User: How does this starting design, a 94-residue minibinder, sit on its target, an anti-sigma factor antagonist from Nocardia?

Target: MSADGKARELEAVARSVDSTRVLSITGEIDMASAPRFQAVVDEALREQPAALVIDLSQVEFFGSAGLSVLLVAAESVPQGKLRVVASPPVRRPIEVTGLDKLLSVFNTVDDALAA

Starting design: SKEKEERLSREVEEFPEKYPKEEIIEILKLVFGLIDIGAKIKKGIPLTEKDKKVIKKAKKLLKENPEKIPTFYLFFEALDVDDEVYKVLEDILR

Predicted structure:
Amino acid sequence: MSADGKARELEAVARSVDSTRVLSITGEIDMASAPRFQAVVDEALREQPAALVIDLSQVEFFGSAGLSVLLVAAESVPQGKLRVVASPPVRRPIEVTGLDKLLSVFNTVDDALAA
Amino acid sequence: SKEKEERLSREVEEFPEKYPKEEIIEILKLVFGLIDIGAKIKKGIPLTEKDKKVIKKAKKLLKENPEKIPTFYLFFEALDVDDEVYKVLEDILR
């Protein structure tokens, strides 16, 4: 699938809102980009924020490799500290696996910040 | 077929209510890992030592708990695993 692999680079932008870290991701999360996704999530958690919001609202594809990253992150922190903002392409795979019972999932960044 | 799709959706939704959290995590780790492994094999990408451990753990779990075999295939279908990867996974888990 990655004949033009560089055309679909995953982009990550981080910012802080009070003691909450917001990590906004764009692009596609698949086997090729998952190591990058893992790295930026790990970096954000190393900063020990009171909460981490992973904003996936602009992600257009979210495969099992991305689900693995979220599952590992969910194991690393108490439920509620890790918050995920999901568009429909991301929400569907999270819901069909029941991962939404292990994560706090929100429709918008504002909802995730208000938690 | 419509009944099958409705049953599949119901079974997927019920999965997290049937098992302790730790068991759910173990199963999902193996399912996600296996899907990635199947894709690697289809593409001719070499397996890592972590991949080999996933296969070993999955085969052991399902040998000891054959009633969980349908759950793995339920998730392969629910996550829209393509037919070629699905056949690779069947071969791995045989």

Model: Binder helix 2 lays I25, K29, F32, I35 and D36 along the target's helical stretch from S64 to E75, with K40 reaching target loop residue M31. Binder helices 1 and 4 meet a neighboring target patch running from R92 to L102. All structures and binding effects here are computed from modelled interfaces, and none is measured.

User: Binder A39 grazes target M31, and binder D80 forms a salt bridge with target R92. Does the A39->M + D80->Q variant lose affinity?

Model: No, predicted affinity is preserved. M39 only brushes target S64, and Q80 gives up the salt bridge, which suggests that this charge pair contributes little. The starting sequence remains the working design.

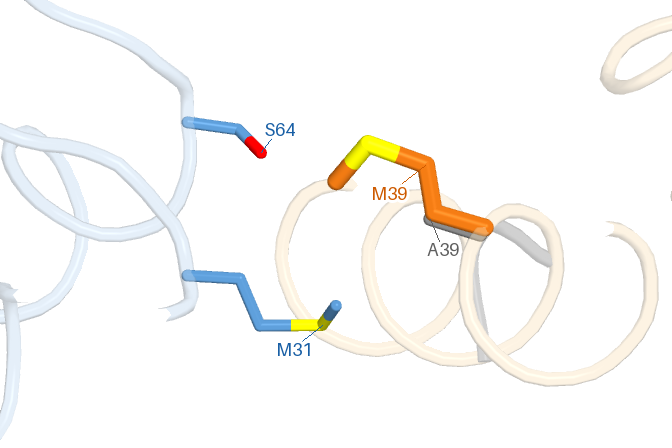
A39->M near target M31 and S64, with the old side chain gray, the new one orange and target residues blue. In every panel, a dashed line is a polar contact in that particular model; some don't hold up in repeat predictions, and the text doesn't count them.

User: Binder F32 nestles among target S64, L67, S68, L71 and T97, and binder F75 also meets that threonine. F32->L + F75->N: keep or toss, binding-wise?

Model: Toss; predicted binding worsens. L32 reaches only target S64 and L67, while N75 skims target V96 and T97. The smaller side chains probably leave the center of the interface underfilled, though their effects cannot be separated.

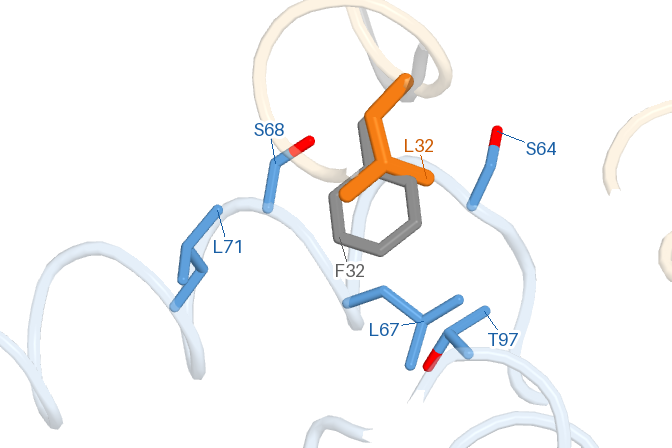
F32->L with target S64, L67, S68, L71 and T97.

User: Binder E17 grazes target K101, binder K29 lies against target L71 and pairs with E75, and binder D36 hydrogen-bonds to target S64 and touches A65. Is binding enhanced by E17->M + K29->Y + D36->A?

Model: No, it is predicted to diminish. M17 has no steady contact, Y29 rests on target L71 and V72, and A36 only brushes target M31. Losing the salt bridge and the hydrogen bond may outweigh what the tyrosine adds.

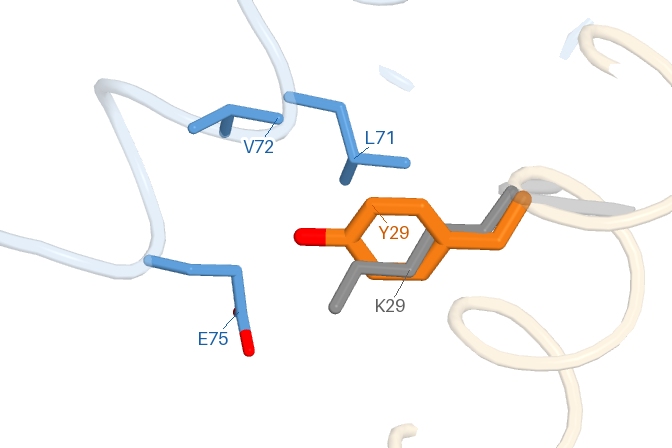
K29->Y with target L71, V72 and E75.

User: Binder K68 in helix 4 and D82 in a loop make no lasting target contact. Would K68->F + D82->S disrupt binding?

Model: No, modelled binding looks undisturbed. Neither new residue engages the target, which probably explains why removing these charges matters so little. The working design stays as it is.

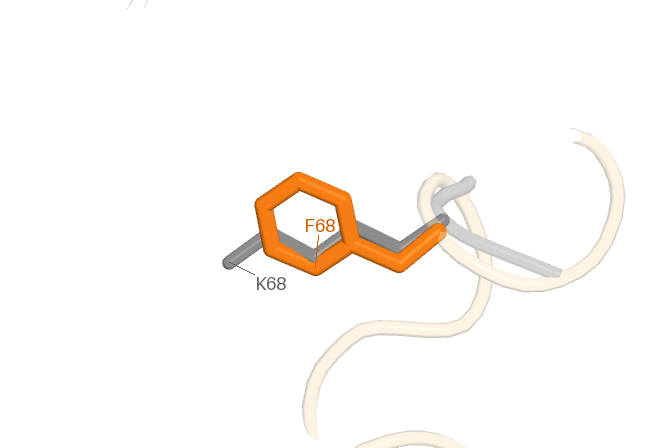
K68->F, with no target residue close enough to be drawn.

User: Binder K29 meets target L71 and E75, while in helix 4, F75 touches target T97 and A78 touches target V96. Does the K29->M + F75->V + A78->T variant lose affinity?

Model: Yes, computed affinity drops. M29 still meets target L71 but has no charge to pair with E75. V75 hardly reaches target T97, and T78 stays against target V96. The lost salt bridge at position 29 and thinner packing at 75 are plausible causes.

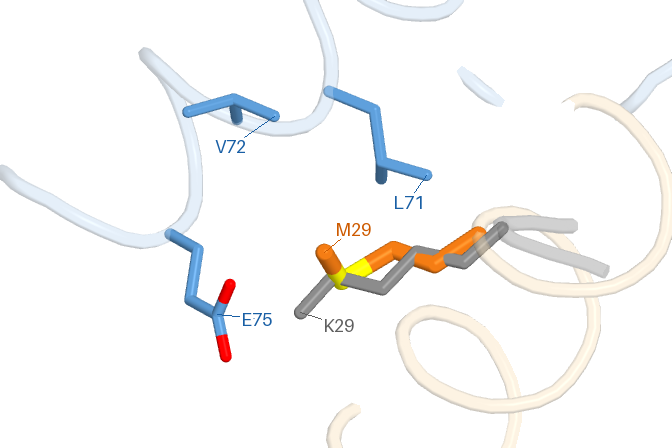
K29->M beside target L71, V72 and E75.

User: Binder F32 spans both target patches, F75 meets target T97, and binder L79 covers target P93, V96 and T97. F32->Y + F75->Q + L79->Q: keep or toss?

Model: Toss; predicted binding worsens sharply. The variant cannot be placed reliably, so its contacts are unknown. Polar groups are costly to bury without partners, which may be the trouble, but no single mutation can be blamed.

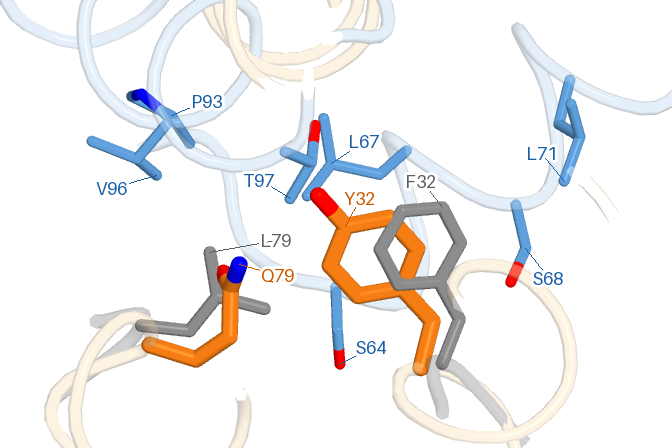
F32->Y + L79->Q laid onto the earlier design's pose, with target S64, L67, S68, L71, P93, V96 and T97.

User: Binder V12 in helix 1 touches target V96. In helix 2, L28 skims target L71, T97 and L99, and binder D36 meets target S64 and A65. Is binding enhanced by V12->I + L28->E + D36->P?

Model: No, it is greatly diminished in the prediction, and no dependable bound arrangement emerges. Proline lacks the backbone hydrogen a helix needs and may distort helix 2, while E28 would put a charge in largely nonpolar surroundings.

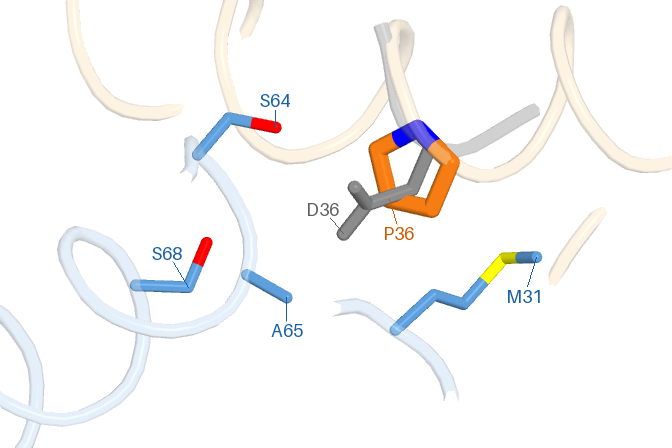
D36->P laid onto the earlier design's pose, with target M31, S64, A65 and S68.

User: Binder V12 rests on target V96, and binder F32 sits by target L67 and L71. Would V12->Y + F32->H disrupt binding?

Model: Yes, predicted binding is severely disrupted, leaving the binder's placement uncertain. Histidine is smaller and more polar than phenylalanine and may suit those leucines poorly. Tyrosine could also crowd the space around position 12.

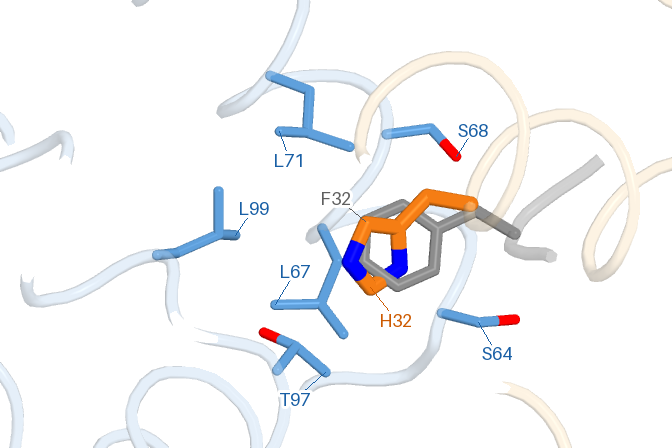
F32->H with target S64, L67, S68, L71, T97 and L99.

User: Binder F32 and F75 both touch target T97, with F32 also against the target's S64 to L71 stretch. Does the F32->M + F75->V variant lose affinity?

Model: Yes, the predicted loss is large. M32 retains only target S64 and L67, V75 just grazes target T97, and binder V12 comes off target V96. Both replacements are hydrophobic, so nonpolar character alone seems insufficient without the size and shape to fit.

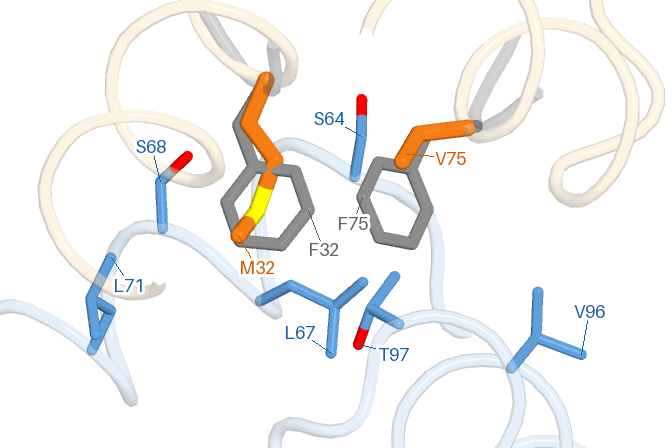
F32->M + F75->V with target S64, L67, S68, L71, V96 and T97.

User: Binder I25 lies against target L71 and E75, while binder L74 in helix 4 has no steady contact. I25->K + L74->N: keep or toss?

Model: Either. Predicted binding is about the same, and the mutations are not carried forward. K25 touches the same target residues, probably because lysine's carbon chain can stand in for isoleucine. N74 stays out of the interface.

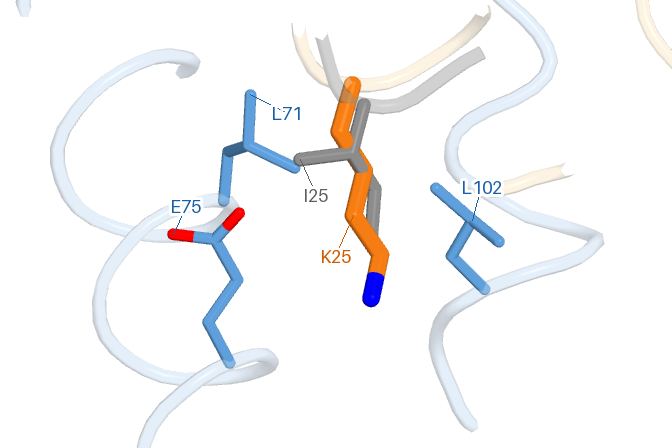
I25->K with target L71, E75 and L102.

User: Binder I25 still meets target L71 and E75, and binder A78 meets target V96. Is binding enhanced by the I25->Y + A78->V variant?

Model: No, modelled binding is essentially unaltered. Y25 additionally reaches target A74 and L102, and V78 keeps target V96. Losses elsewhere, including binder L79 against target P93, may offset the gain. The working design is unchanged.

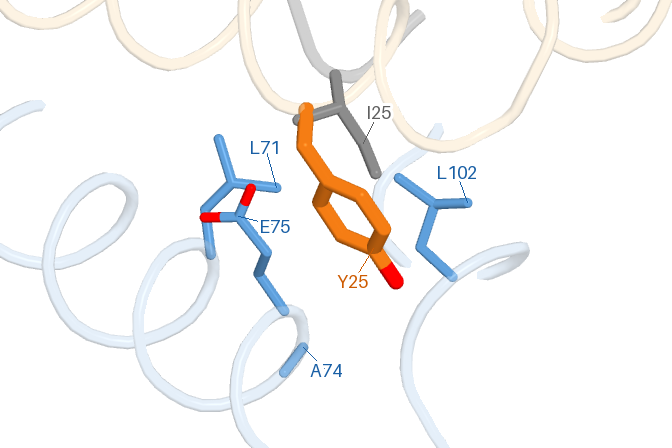
I25->Y with target L71, A74, E75 and L102.

User: Binder K21, early in helix 2, touches target L102, and binder F32 lies between target L67, L71 and T97. Would K21->F + F32->W disrupt binding?

Model: Yes, severe disruption is predicted, with no trustworthy placement on the target. Tryptophan may be too bulky for the space phenylalanine occupies, although F21 could share the blame.

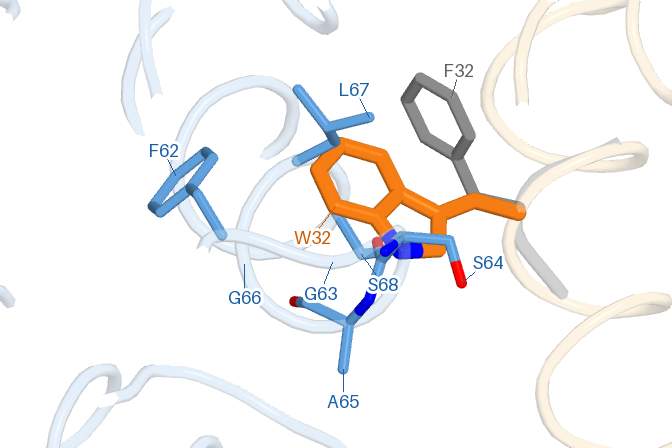
F32->W laid onto the earlier design's pose, with target F62, G63, S64, A65, G66, L67 and S68.

User: Binder D36 hydrogen-bonds to target S64 and touches A65, binder A39 grazes target M31, and the binder's terminal R94 has no steady contact. Does the D36->V + A39->E + R94->N variant lose affinity?

Model: No, it gains predicted affinity and becomes the working design. V36 fits against target M31, S64 and A65, and binder loop residue I45 now meets that methionine too. E39 only brushes it, and N94 stays clear. Nonpolar packing around target M31 likely outweighs the lost hydrogen bond, though no variant isolates V36.

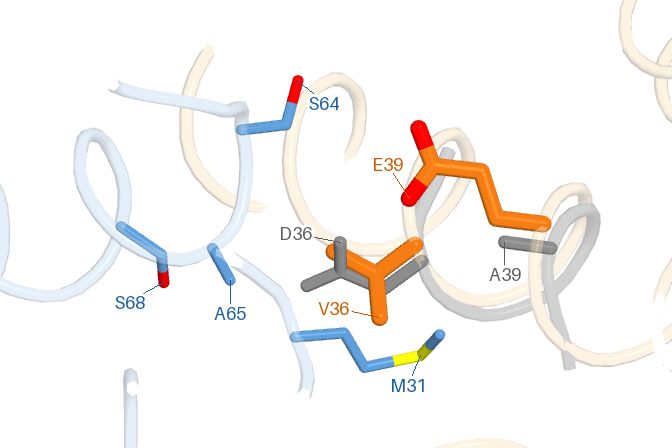
D36->V + A39->E with target M31, S64, A65 and S68.

User: Binder V36 now covers target M31, S64 and A65, binder A78 touches target V96, and binder D80 pairs with target R92. V36->A + A78->E + D80->P: keep or toss?

Model: Toss; computed binding worsens. E78 takes over the salt bridge to target R92, and P80 meets target F61, but A36 scarcely reaches target M31 and binder I45 loses it. Alanine may be too small for this spot.

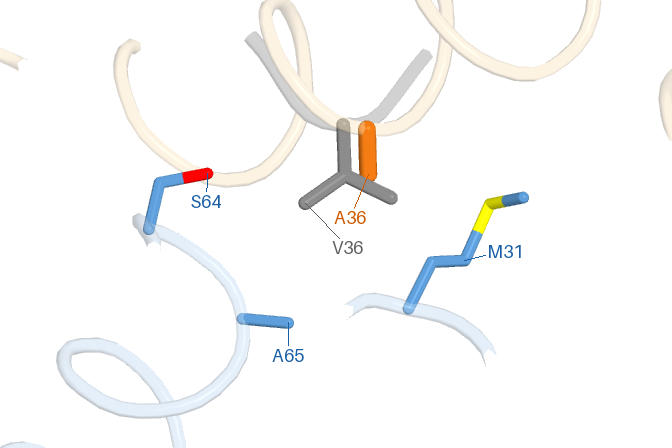
V36->A beside target M31, S64 and A65.

User: Binder V36 and I45 both rest on target M31, and binder L79 sits against target P93 and T97. Is binding enhanced by V36->F + I45->Q + L79->M?

Model: No, predicted binding is greatly diminished. F36 keeps target M31 but loses S64 and A65, binder Q45 disengages, and M79 shifts to target S64 and L67. An oversized ring, a polar loop residue and rearranged helix 4 contacts could all contribute.

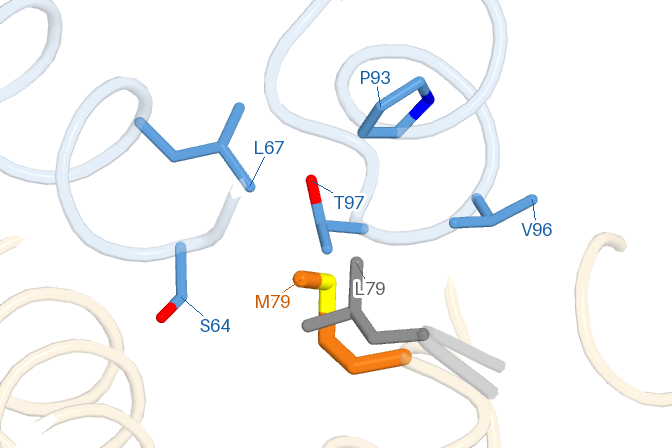
L79->M with target S64, L67, P93, V96 and T97.

User: Binder L28 skims target L71, T97 and L102, while binder K29 lies on target L71 and pairs with E75. Would L28->I + K29->E disrupt binding?

Model: Yes, modelled binding is badly disrupted, and the complex is too uncertain to read contacts from. E29 would face target E75, probably turning attraction into repulsion. Isoleucine's branching may also disturb packing at position 28.

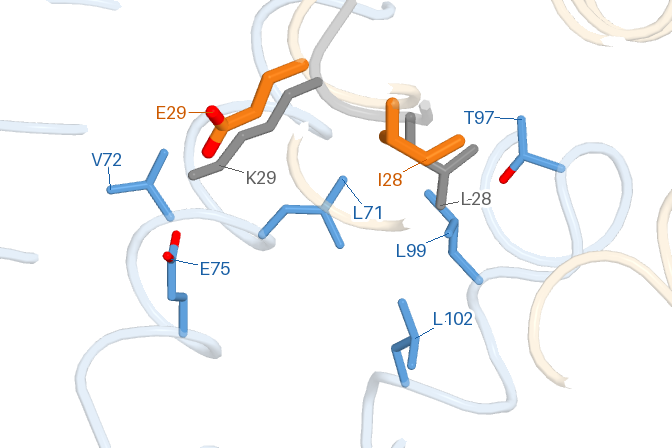
L28->I + K29->E with target L71, V72, E75, T97, L99 and L102.

User: In the working design, P16 in helix 1 only grazes target K101, and binder F75 rests on target T97. Does the P16->W + F75->Q variant lose affinity?

Model: No, it shows a large predicted gain and becomes the working design. W16 covers target G98, L99, K101 and L102, and both W16 and Q75 hydrogen-bond to the backbone of target T97. Binder E13 gains a salt bridge to target K101, while binder D80 loses its own. Covering this patch while satisfying its backbone probably explains the gain, with credit going to the pair.

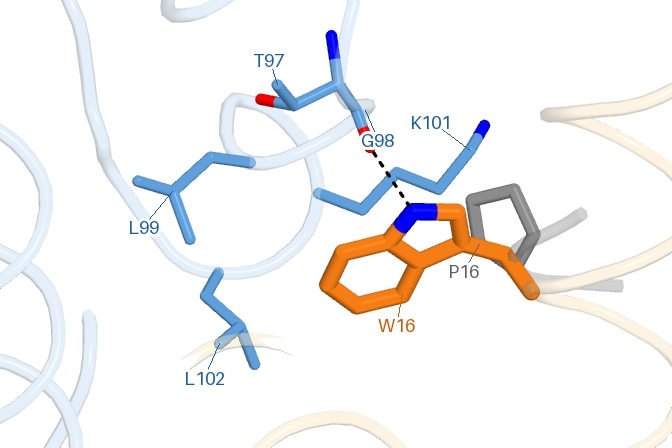
P16->W with target T97, G98, L99, K101 and L102.

User: Binder W16 lies across target T97 to L102, and binder E77 in helix 4 has no steady contact. W16->Y + E77->K: keep or toss?

Model: Either. Predicted binding is essentially unaffected, so the working design stands. Y16 covers much the same surface and hydrogen-bonds to the backbone of target T97, G98 and L99, while binder K77 stays clear. Either aromatic ring, each bearing a hydrogen-bond donor, appears to serve.

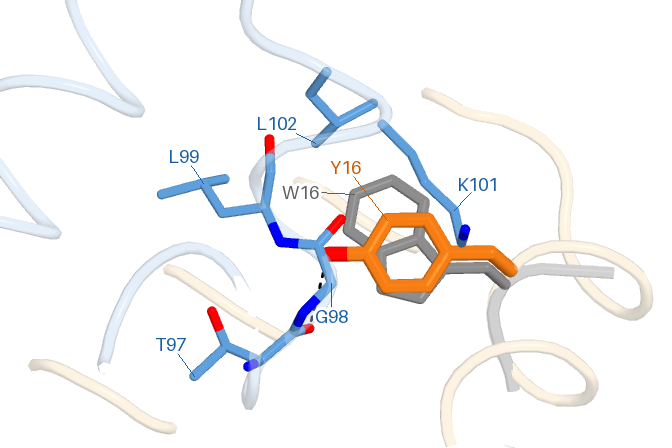
W16->Y with target T97, G98, L99, K101 and L102.

User: Which design comes out best overall?

Model: The one carrying P16->W + D36->V + A39->E + F75->Q + R94->N. It is predicted to bind far better than the start, with a confidently modelled interface.

Final design: SKEKEERLSREVEEFWEKYPKEEIIEILKLVFGLIVIGEKIKKGIPLTEKDKKVIKKAKKLLKENPEKIPTFYLQFEALDVDDEVYKVLEDILN

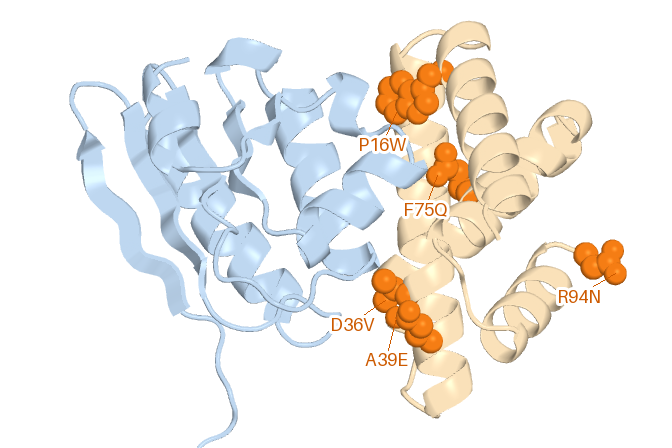
The whole final complex, with the target pale blue, the binder pale orange and side chains that differ from the start as orange spheres.

User: What does this target want from a binder?

Model: The predictions favor phenylalanine at binder position 32, between target L67, L71 and T97, flanked by lysine at 29 to pair with target E75 and a compact hydrophobe such as valine at 36 by target M31. They also favor tryptophan or tyrosine at binder position 16 together with glutamine at 75, both hydrogen-bonding to the backbone of target T97. Binder I45 and L79 complete the nonpolar packing, while positions 25 and 39 and the D80 salt bridge look more forgiving.

The predictions disfavor replacing binder F32, removing or reversing the charge at 29, placing alanine, proline or phenylalanine at 36, and putting polar groups at 28 or 79. Because every variant combines mutations, these preferences for individual positions remain inferences.